# Mutations at the interface between a minibinder and a PepSY domain-containing protein

The site on the PepSY domain-containing protein from Acidobacterium capsulatum is built mostly from strands, where hydrophobic side chains lie among charged and polar ones. A binder has to cover the hydrophobic groups while leaving their polar neighbours either water or a bonding partner. Here the starting point is a helical minibinder of 63 residues. All structures and outcomes below come from computation, not experiment.

Target sequence: MKIQFNTLATASLALALAAGVSYAQEVHIPFSQLPPAVQQAVQQQKSHGATVRGYVSDRENGRTEYEVETIRHGMTRDISIDAAGHVLEVEQQVPLSQVPAAAKAAIQKGAAGGHLIRVEKVTSSMSSEVAYEAGIRAHGRYHEVRVHPDGSPAPESD

Starting binder: DEYDELVGLIFDYWKADEKRFKKLAPKILKLMSKLYPDKGEKFSEAVEKGDDEAAYKVLLGVI

Modelled complex:
Amino acid sequence: MKIQFNTLATASLALALAAGVSYAQEVHIPFSQLPPAVQQAVQQQKSHGATVRGYVSDRENGRTEYEVETIRHGMTRDISIDAAGHVLEVEQQVPLSQVPAAAKAAIQKGAAGGHLIRVEKVTSSMSSEVAYEAGIRAHGRYHEVRVHPDGSPAPESD
Amino acid sequence: DEYDELVGLIFDYWKADEKRFKKLAPKILKLMSKLYPDKGEKFSEAVEKGDDEAAYKVLLGVI
């Protein structure tokens, strides 16, 4: 998750000289504040046995995305969905054995000096190639690294 | 189920800053003591000593 926020300049196009800051505002919200299509997706996850841990709304690039945080059989799955119910991204925890060797090597190198917490397979509606994201705790701090299947650095989403 | 709930709390704990560690540890201990009493005892001891590495190792054995 990341913290950003949008500035809505409603009255002045003359503010084009100011550095535009794209704000993503991540807010944990209750189920009742989810759009109906997202509520239906949540119920489908529950009917398949997932434990739903929470919901996040995230305003990014002038629109709101919703993240449904789930766990099933000890594995996390976070699903990003738009207001209409289209799945934008899925972050699915996977064992290292399912990570391509080059990506695994890059992740293990990035985790040197710390602890590898989990690895997620990231699928996106905007990309044909999956990515792998590693959660790493080092020096009392948590950070994430994302790599392509060949181990090269990948851009983080949101 | 309670295992999935515990796993979620463990990941929250690993991502947390110091303030959140203090709020999460009792919740983790409650579920660990129920599901894994021996690990719950070890986790409690590590937290009381401020031994973050020991606490991490106990939680790693759960997932």
């Amino acid at each position: 998750m990341k913290i950003q926020f949008n500035t809505l300049a409603t009255a002045s196009l003359a503010l084009a000289l100011a550095a535009g800051v794209s704000y993503a505002q991540e807010v944990h919200i209750p189920f009742s504040q989810l759009p109906p299509a997202v509520q239906q997706a949540v119920q489908q996850q529950k009917s398949h046995g997932a434990t739903v841990r929470g919901y996040v709304s995230d305003r990014e690039n002038g629109r709101t995305e919703y993240e449904v945080e789930t766990i099933r059989h000890g594995m996390t799955r976070d699903i990003s969905i738009d207001a209409a119910g289209h799945v934008l991204e899925v972050e699915q925890q996977v064992p290292l054995s399912q990570v391509p060797a080059a990506a695994k090597a890059a992740i293990q190198k990035g985790a040197a000096g710390g602890h590898l917490i989990r690895v997620e397979k990231v699928t996106s509606s905007m990309s044909s190639e999956v990515a792998y994201e590693a959660g790493i705790r080092a020096h009392g701090r948590y950070h994430e690294v994302r790599v392509h299947p060949d181990g090269s650095p990948a851009p983080e989403s949101d | 189920d309670e295992y999935d709930e515990l796993v979620g709390l463990i990941f929250d704990y690993w991502k947390a800053d110091e303030k959140r560690f203090k709020k999460l540890a009792p919740k983790i201990l409650k579920l660990m003591s129920k599901l894994y009493p021996d690990k719950g005892e070890k986790f409690s001891e590590a937290v009381e000593k401020g031994d973050d590495e020991a606490a991490y190792k106990v939680l790693l054995g759960v997932i």

Each variant is made from the working design, the best binder so far, and compared with it. Mutations are always in the binder.

## V7Y/G8Y

Both positions lie in helix 1, where V7 rests against target I71 and G74, and G8 grazes target R53 and I71. With tyrosine at both, the variant ranks far worse and is dropped. It cannot be placed reliably on the target. Two adjacent rings may leave too little room for the helix to approach.

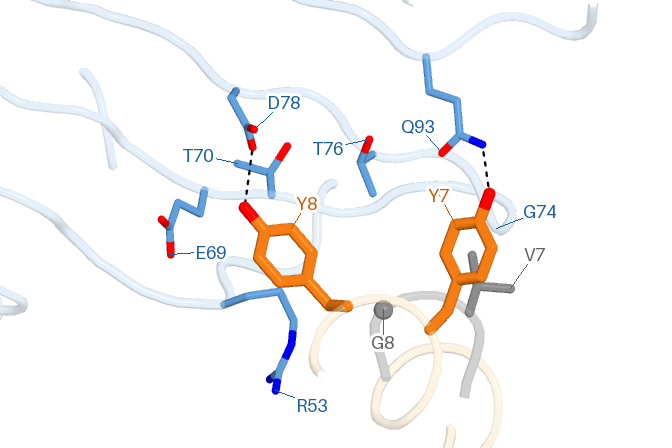
V7Y/G8Y near target R53, E69 and G74, with old side chains in gray, new ones in orange and target residues in blue. Each close-up shows one of several predicted models, with close polar atoms joined by dashes; the text counts only contacts that most of the models share.

## D4Y/G8W/Y56S

In helix 1, D4 contacts target I71 and R72 and hydrogen-bonds to the backbone of target H73 and G74, while G8 makes only marginal contact. Y56, in helix 4, lies against target H115 and I117. Predicted affinity falls sharply, and the starting design stays. No dependable complex emerges. Lost hydrogen bonds, crowding at position 8 and lost packing at position 56 could each contribute.

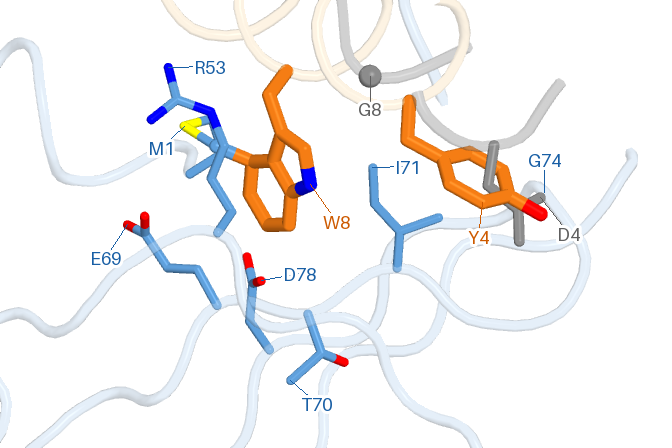
D4Y/G8W with target R53, I71 and G74.

## W14L

W14, late in helix 1, meets target I117 and forms a backbone hydrogen bond with target R137. The leucine variant ranks far better and becomes the working design.

L14 keeps both interactions, and the gains appear nearby. Binder A16 adds a backbone hydrogen bond with target R137, and binder Y56 both touches and hydrogen-bonds to that arginine, although binder E53 loses its packing against target H115. The smaller side chain probably covers the isoleucine adequately while letting the binder settle around the arginine.

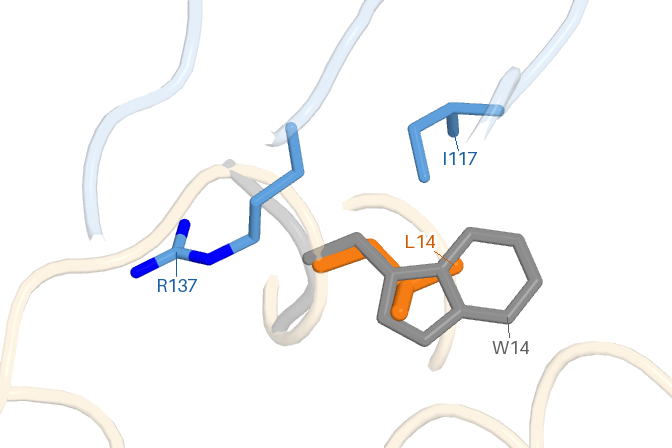
W14L beside target I117 and R137.

## F11Y/F21Q

F11 in helix 1 sits among target T76, Q93, I117 and R118, whereas F21 in helix 2 only brushes target R137. The modelled interaction gets stronger, and both mutations are carried forward.

Y11 preserves the ring's contacts and adds a hydrogen bond to target Q93. Q21 remains peripheral, and binder E53 regains its packing against target H115. A hydroxyl suits this partly polar patch and is the likelier source of the gain, though the two mutations are not tested apart.

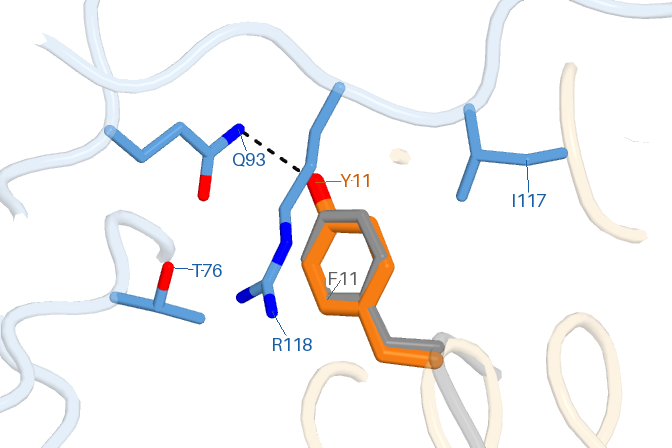
F11Y among target T76, Q93, I117 and R118.

## D4S

D4, early in helix 1, now touches target I71 and still hydrogen-bonds to the target backbone at H73 and G74. Serine is expected to hurt and is not kept. S4 contacts target T51 and I71 but makes neither bond, suggesting that a short hydroxyl side chain cannot hold this loop as the carboxylate does.

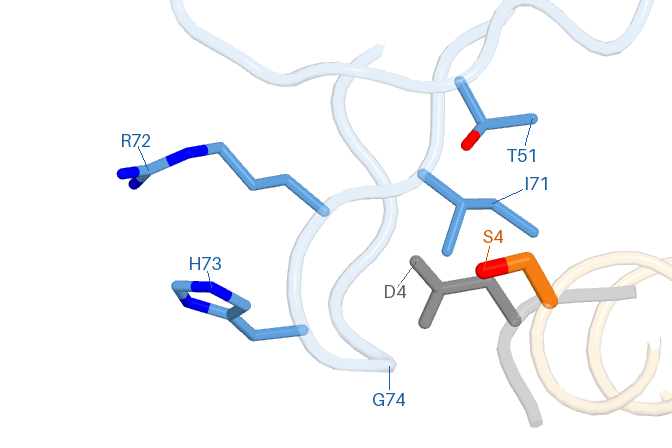
D4S with target T51, I71, H73 and G74.

## L14K/A16D

L14 covers target I117, and both it and A16, in the loop after helix 1, make backbone hydrogen bonds with target R137. The variant is far inferior by the score and is discarded.

The binder moves and both bonds disappear, as does the contact between binder E53 and target H115. K14 lies against target I117 and Y142, and salt bridges form from D16 to target R141 and from binder E53 to target R137. These new charge pairs apparently cannot make up for the arrangement they replace.

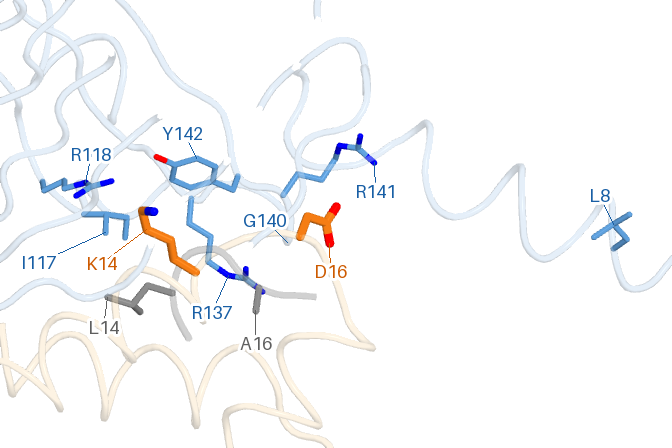
L14K/A16D with target I117, R137, R141 and Y142.

## Y11V/L60F

Y11 spans target T76, Q93, I117 and R118, hydrogen-bonding to the glutamine, and L60 in helix 4 meets target H115 and I117. Predicted affinity is about the same, so the working design stands. V11 reaches only target R118, while F60 keeps the leucine's partners and adds target L116. Binder E53 loses its packing against target H115. A gain at position 60 may offset a loss at position 11.

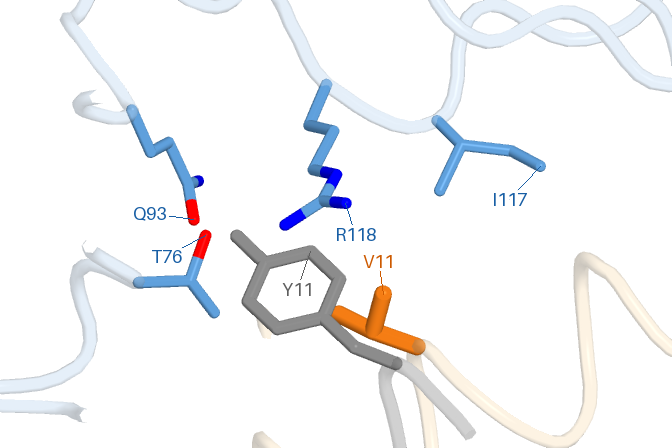
Y11V with target T76, Q93, I117 and R118.

## R20V

R20 in helix 2 has no lasting contact with the target. Valine leaves the ranking essentially unchanged and is not adopted. V20 has no partner either, which probably explains why removing the charge matters little.

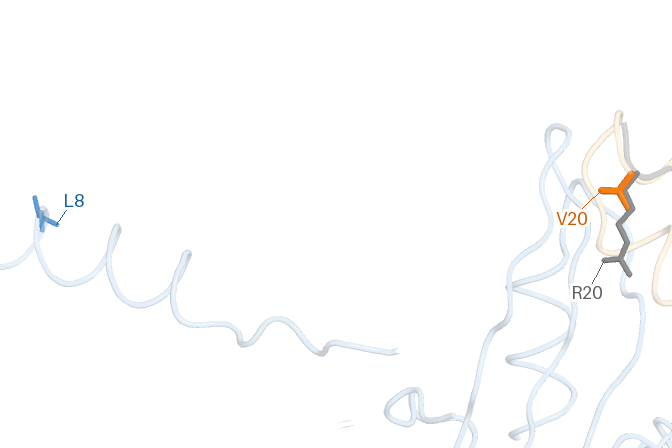
R20V shown with target L8.

## G8A/D12E

In helix 1, G8 skims target R53 and I71, and D12 forms a salt bridge with that arginine. The variant ranks worse and is set aside. A8 now presses against target R53, but E12 has no persistent partner. Since the charge is unchanged, the bridge seems to depend on geometry: the longer acid may fit poorly, or the new methyl group may disturb the arginine.

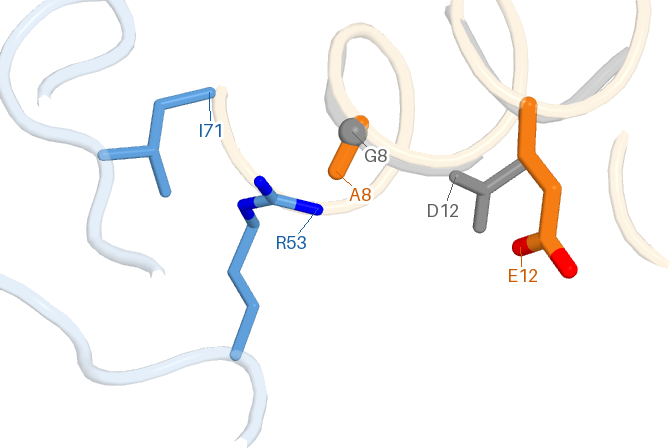
G8A/D12E with target R53 and I71.

## V7L

V7 in helix 1 contacts target I71 and G74. With leucine, the modelled interaction is about as strong as before, and valine stays. L7 touches only target G74, so contact with the isoleucine from this position appears to matter little.

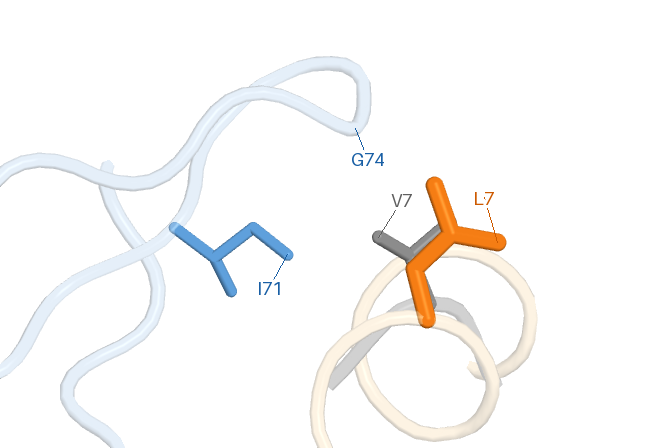
V7L beside target I71 and G74.

## A16D/R20F

Loop residue A16 has a backbone hydrogen bond with target R137, while R20 lacks a regular partner. Predicted affinity falls, and neither mutation is retained. D16 keeps the bond and F20 does not engage the target, so the contacts leave the decline unexplained.

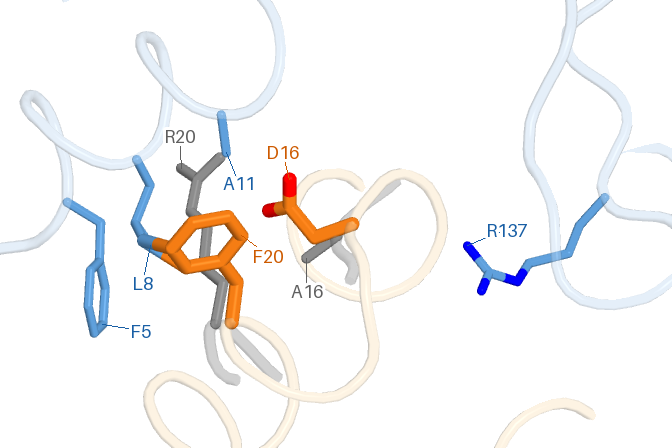
A16D/R20F with target F5, L8 and R137.

## L14Y/E53D/L60Q

L14 contacts target I117 and R137. In helix 4, E53 touches and hydrogen-bonds to target H115, and L60 lies against target H115 and I117. The modelled interaction gets much weaker, leaving the working design in place.

Y14 retains the leucine's interactions, but D53 only grazes target H115 and Q60 scarcely reaches target L116. A shorter acid and a polar replacement for leucine plausibly loosen the hold of helix 4. The ring at position 14 may also carry a cost, as tryptophan seems to.

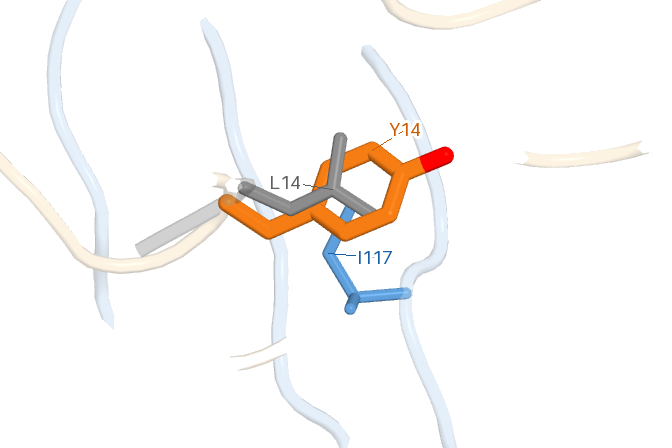
L14Y beside target I117.

## K15A/A16G/E53R

K15, at the end of helix 1, rests on target Y142 near the positive charge of target R118. A16 hydrogen-bonds with target R137, and E53 with target H115. Together the mutations are expected to hurt, and they are dropped.

A15 still meets target Y142, G16 keeps the backbone bond, and binder G8 gains one with target R53. The arginine at binder position 53, however, loses touch with the target. That loss, or a more flexible loop, may outweigh any relief from removing the lysine's charge.

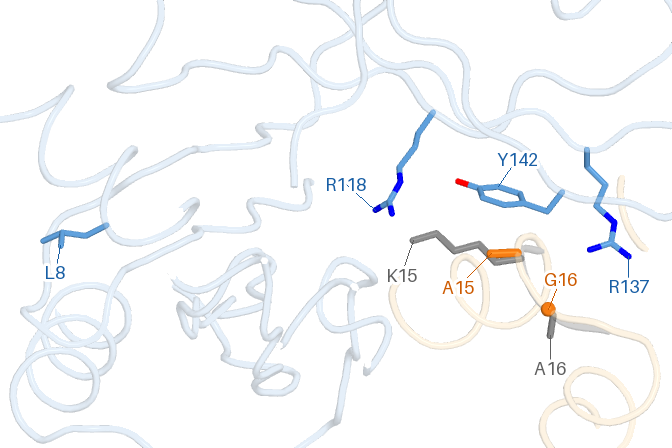
K15A/A16G with target R118, R137 and Y142.

## L9Q

L9 in helix 1 makes only glancing contact with target R53. The glutamine variant ranks about level and is not taken up. Q9 is just as peripheral, and a new backbone hydrogen bond between binder G8 and target R53 brings no evident benefit.

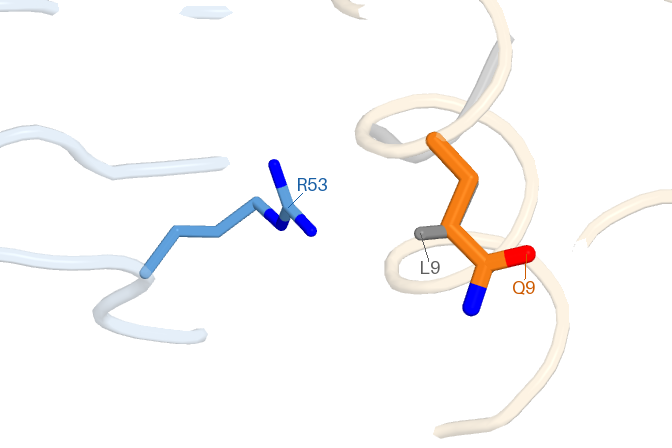
L9Q shown with target R53.

## Y13S/A16K/D17E

Y13 in helix 1 brushes target R137. In the following loop, A16 has its backbone bond with that arginine, and D17 has no stable partner. The variant ranks far worse and is rejected.

None of the new residues holds a target contact, and the binder repositions. Binder K15 gains a salt bridge with target E144, but binder E53 leaves target H115 and binder Y56 loses its hydrogen bond to target R137. Repulsion between K16 and that arginine is one possible cause, though no mutation is isolated.

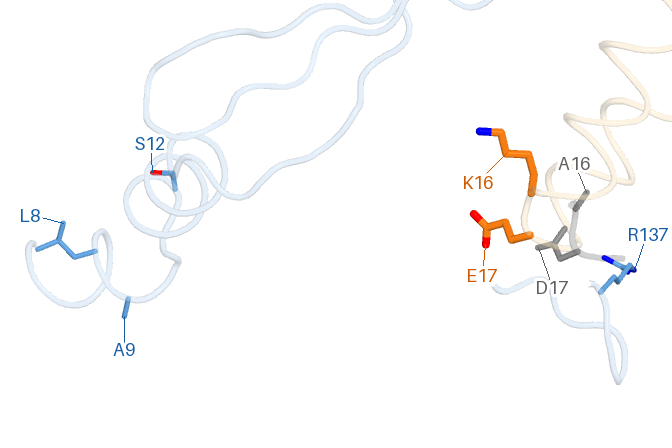
A16K/D17E with target L8, S12 and R137.

## V7K/K15E/Y56I

V7 touches target I71 and G74, and K15 lies against target Y142, close to the similarly charged target R118. Y56 contacts target H115 and R137, hydrogen-bonding to the latter. Predicted affinity rises, and all three mutations enter the working design.

E15 forms a salt bridge with target R118 and keeps the tyrosine contact. I56 retains both packing partners without the hydrogen bond, while K7 only skims the valine's former neighbours. As the binder resettles, its D4 gains packing against target H73, its Y11 reaches target I71, and its Y3 leaves target G74. Turning repulsion into attraction at position 15 is a plausible explanation, but the gain belongs to the three mutations together.

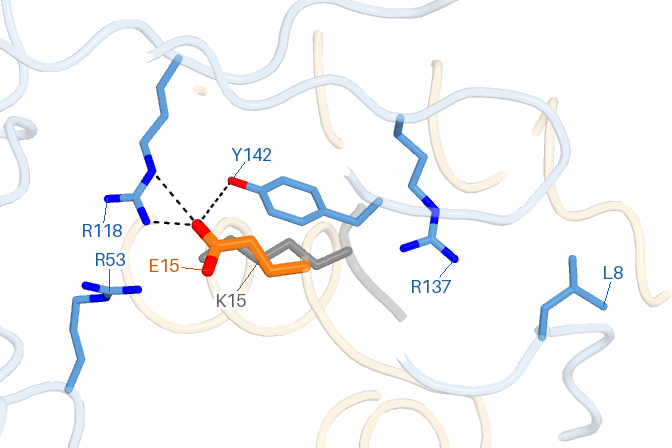
K15E with target R118, R137 and Y142.

## The design with V7K/F11Y/W14L/K15E/F21Q/Y56I

The best design overall carries these six mutations. It ranks far better than the start, and its interface is predicted with confidence.

Final binder: DEYDELKGLIYDYLEADEKRQKKLAPKILKLMSKLYPDKGEKFSEAVEKGDDEAAIKVLLGVI

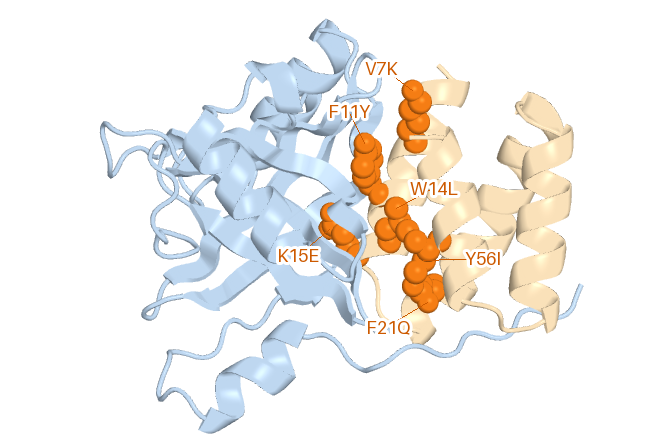
The whole final complex, with the target in pale blue, the binder in pale orange and side chains that differ from the start as orange spheres.

Along binder helix 1, the predictions favor precisely placed acids: D4 for the target backbone at H73 and G74, D12 for target R53, and E15 for target R118. They also favor leucine over tryptophan at position 14, against target I117, which is the clearest gain from a single mutation. Tyrosine at position 11 combines broad packing with a hydrogen bond to target Q93, although valine is tolerated alongside L60F.

Backbone hydrogen bonds from binder L14 and A16 hold target R137. In helix 4, the favored arrangement surrounds target H115 with glutamate at position 53 and hydrophobic side chains at positions 56 and 60. Single substitutions at binder positions 7, 9 and 20 make little difference.

The predictions disfavor serine at binder position 4. They also disfavor variants that enlarge G8, lengthen D12, put lysine or tyrosine at position 14, or replace A16 or E53, although these changes are seen only in combinations. Added salt bridges appear useful only when the binder also keeps its hold on target H115 and R137.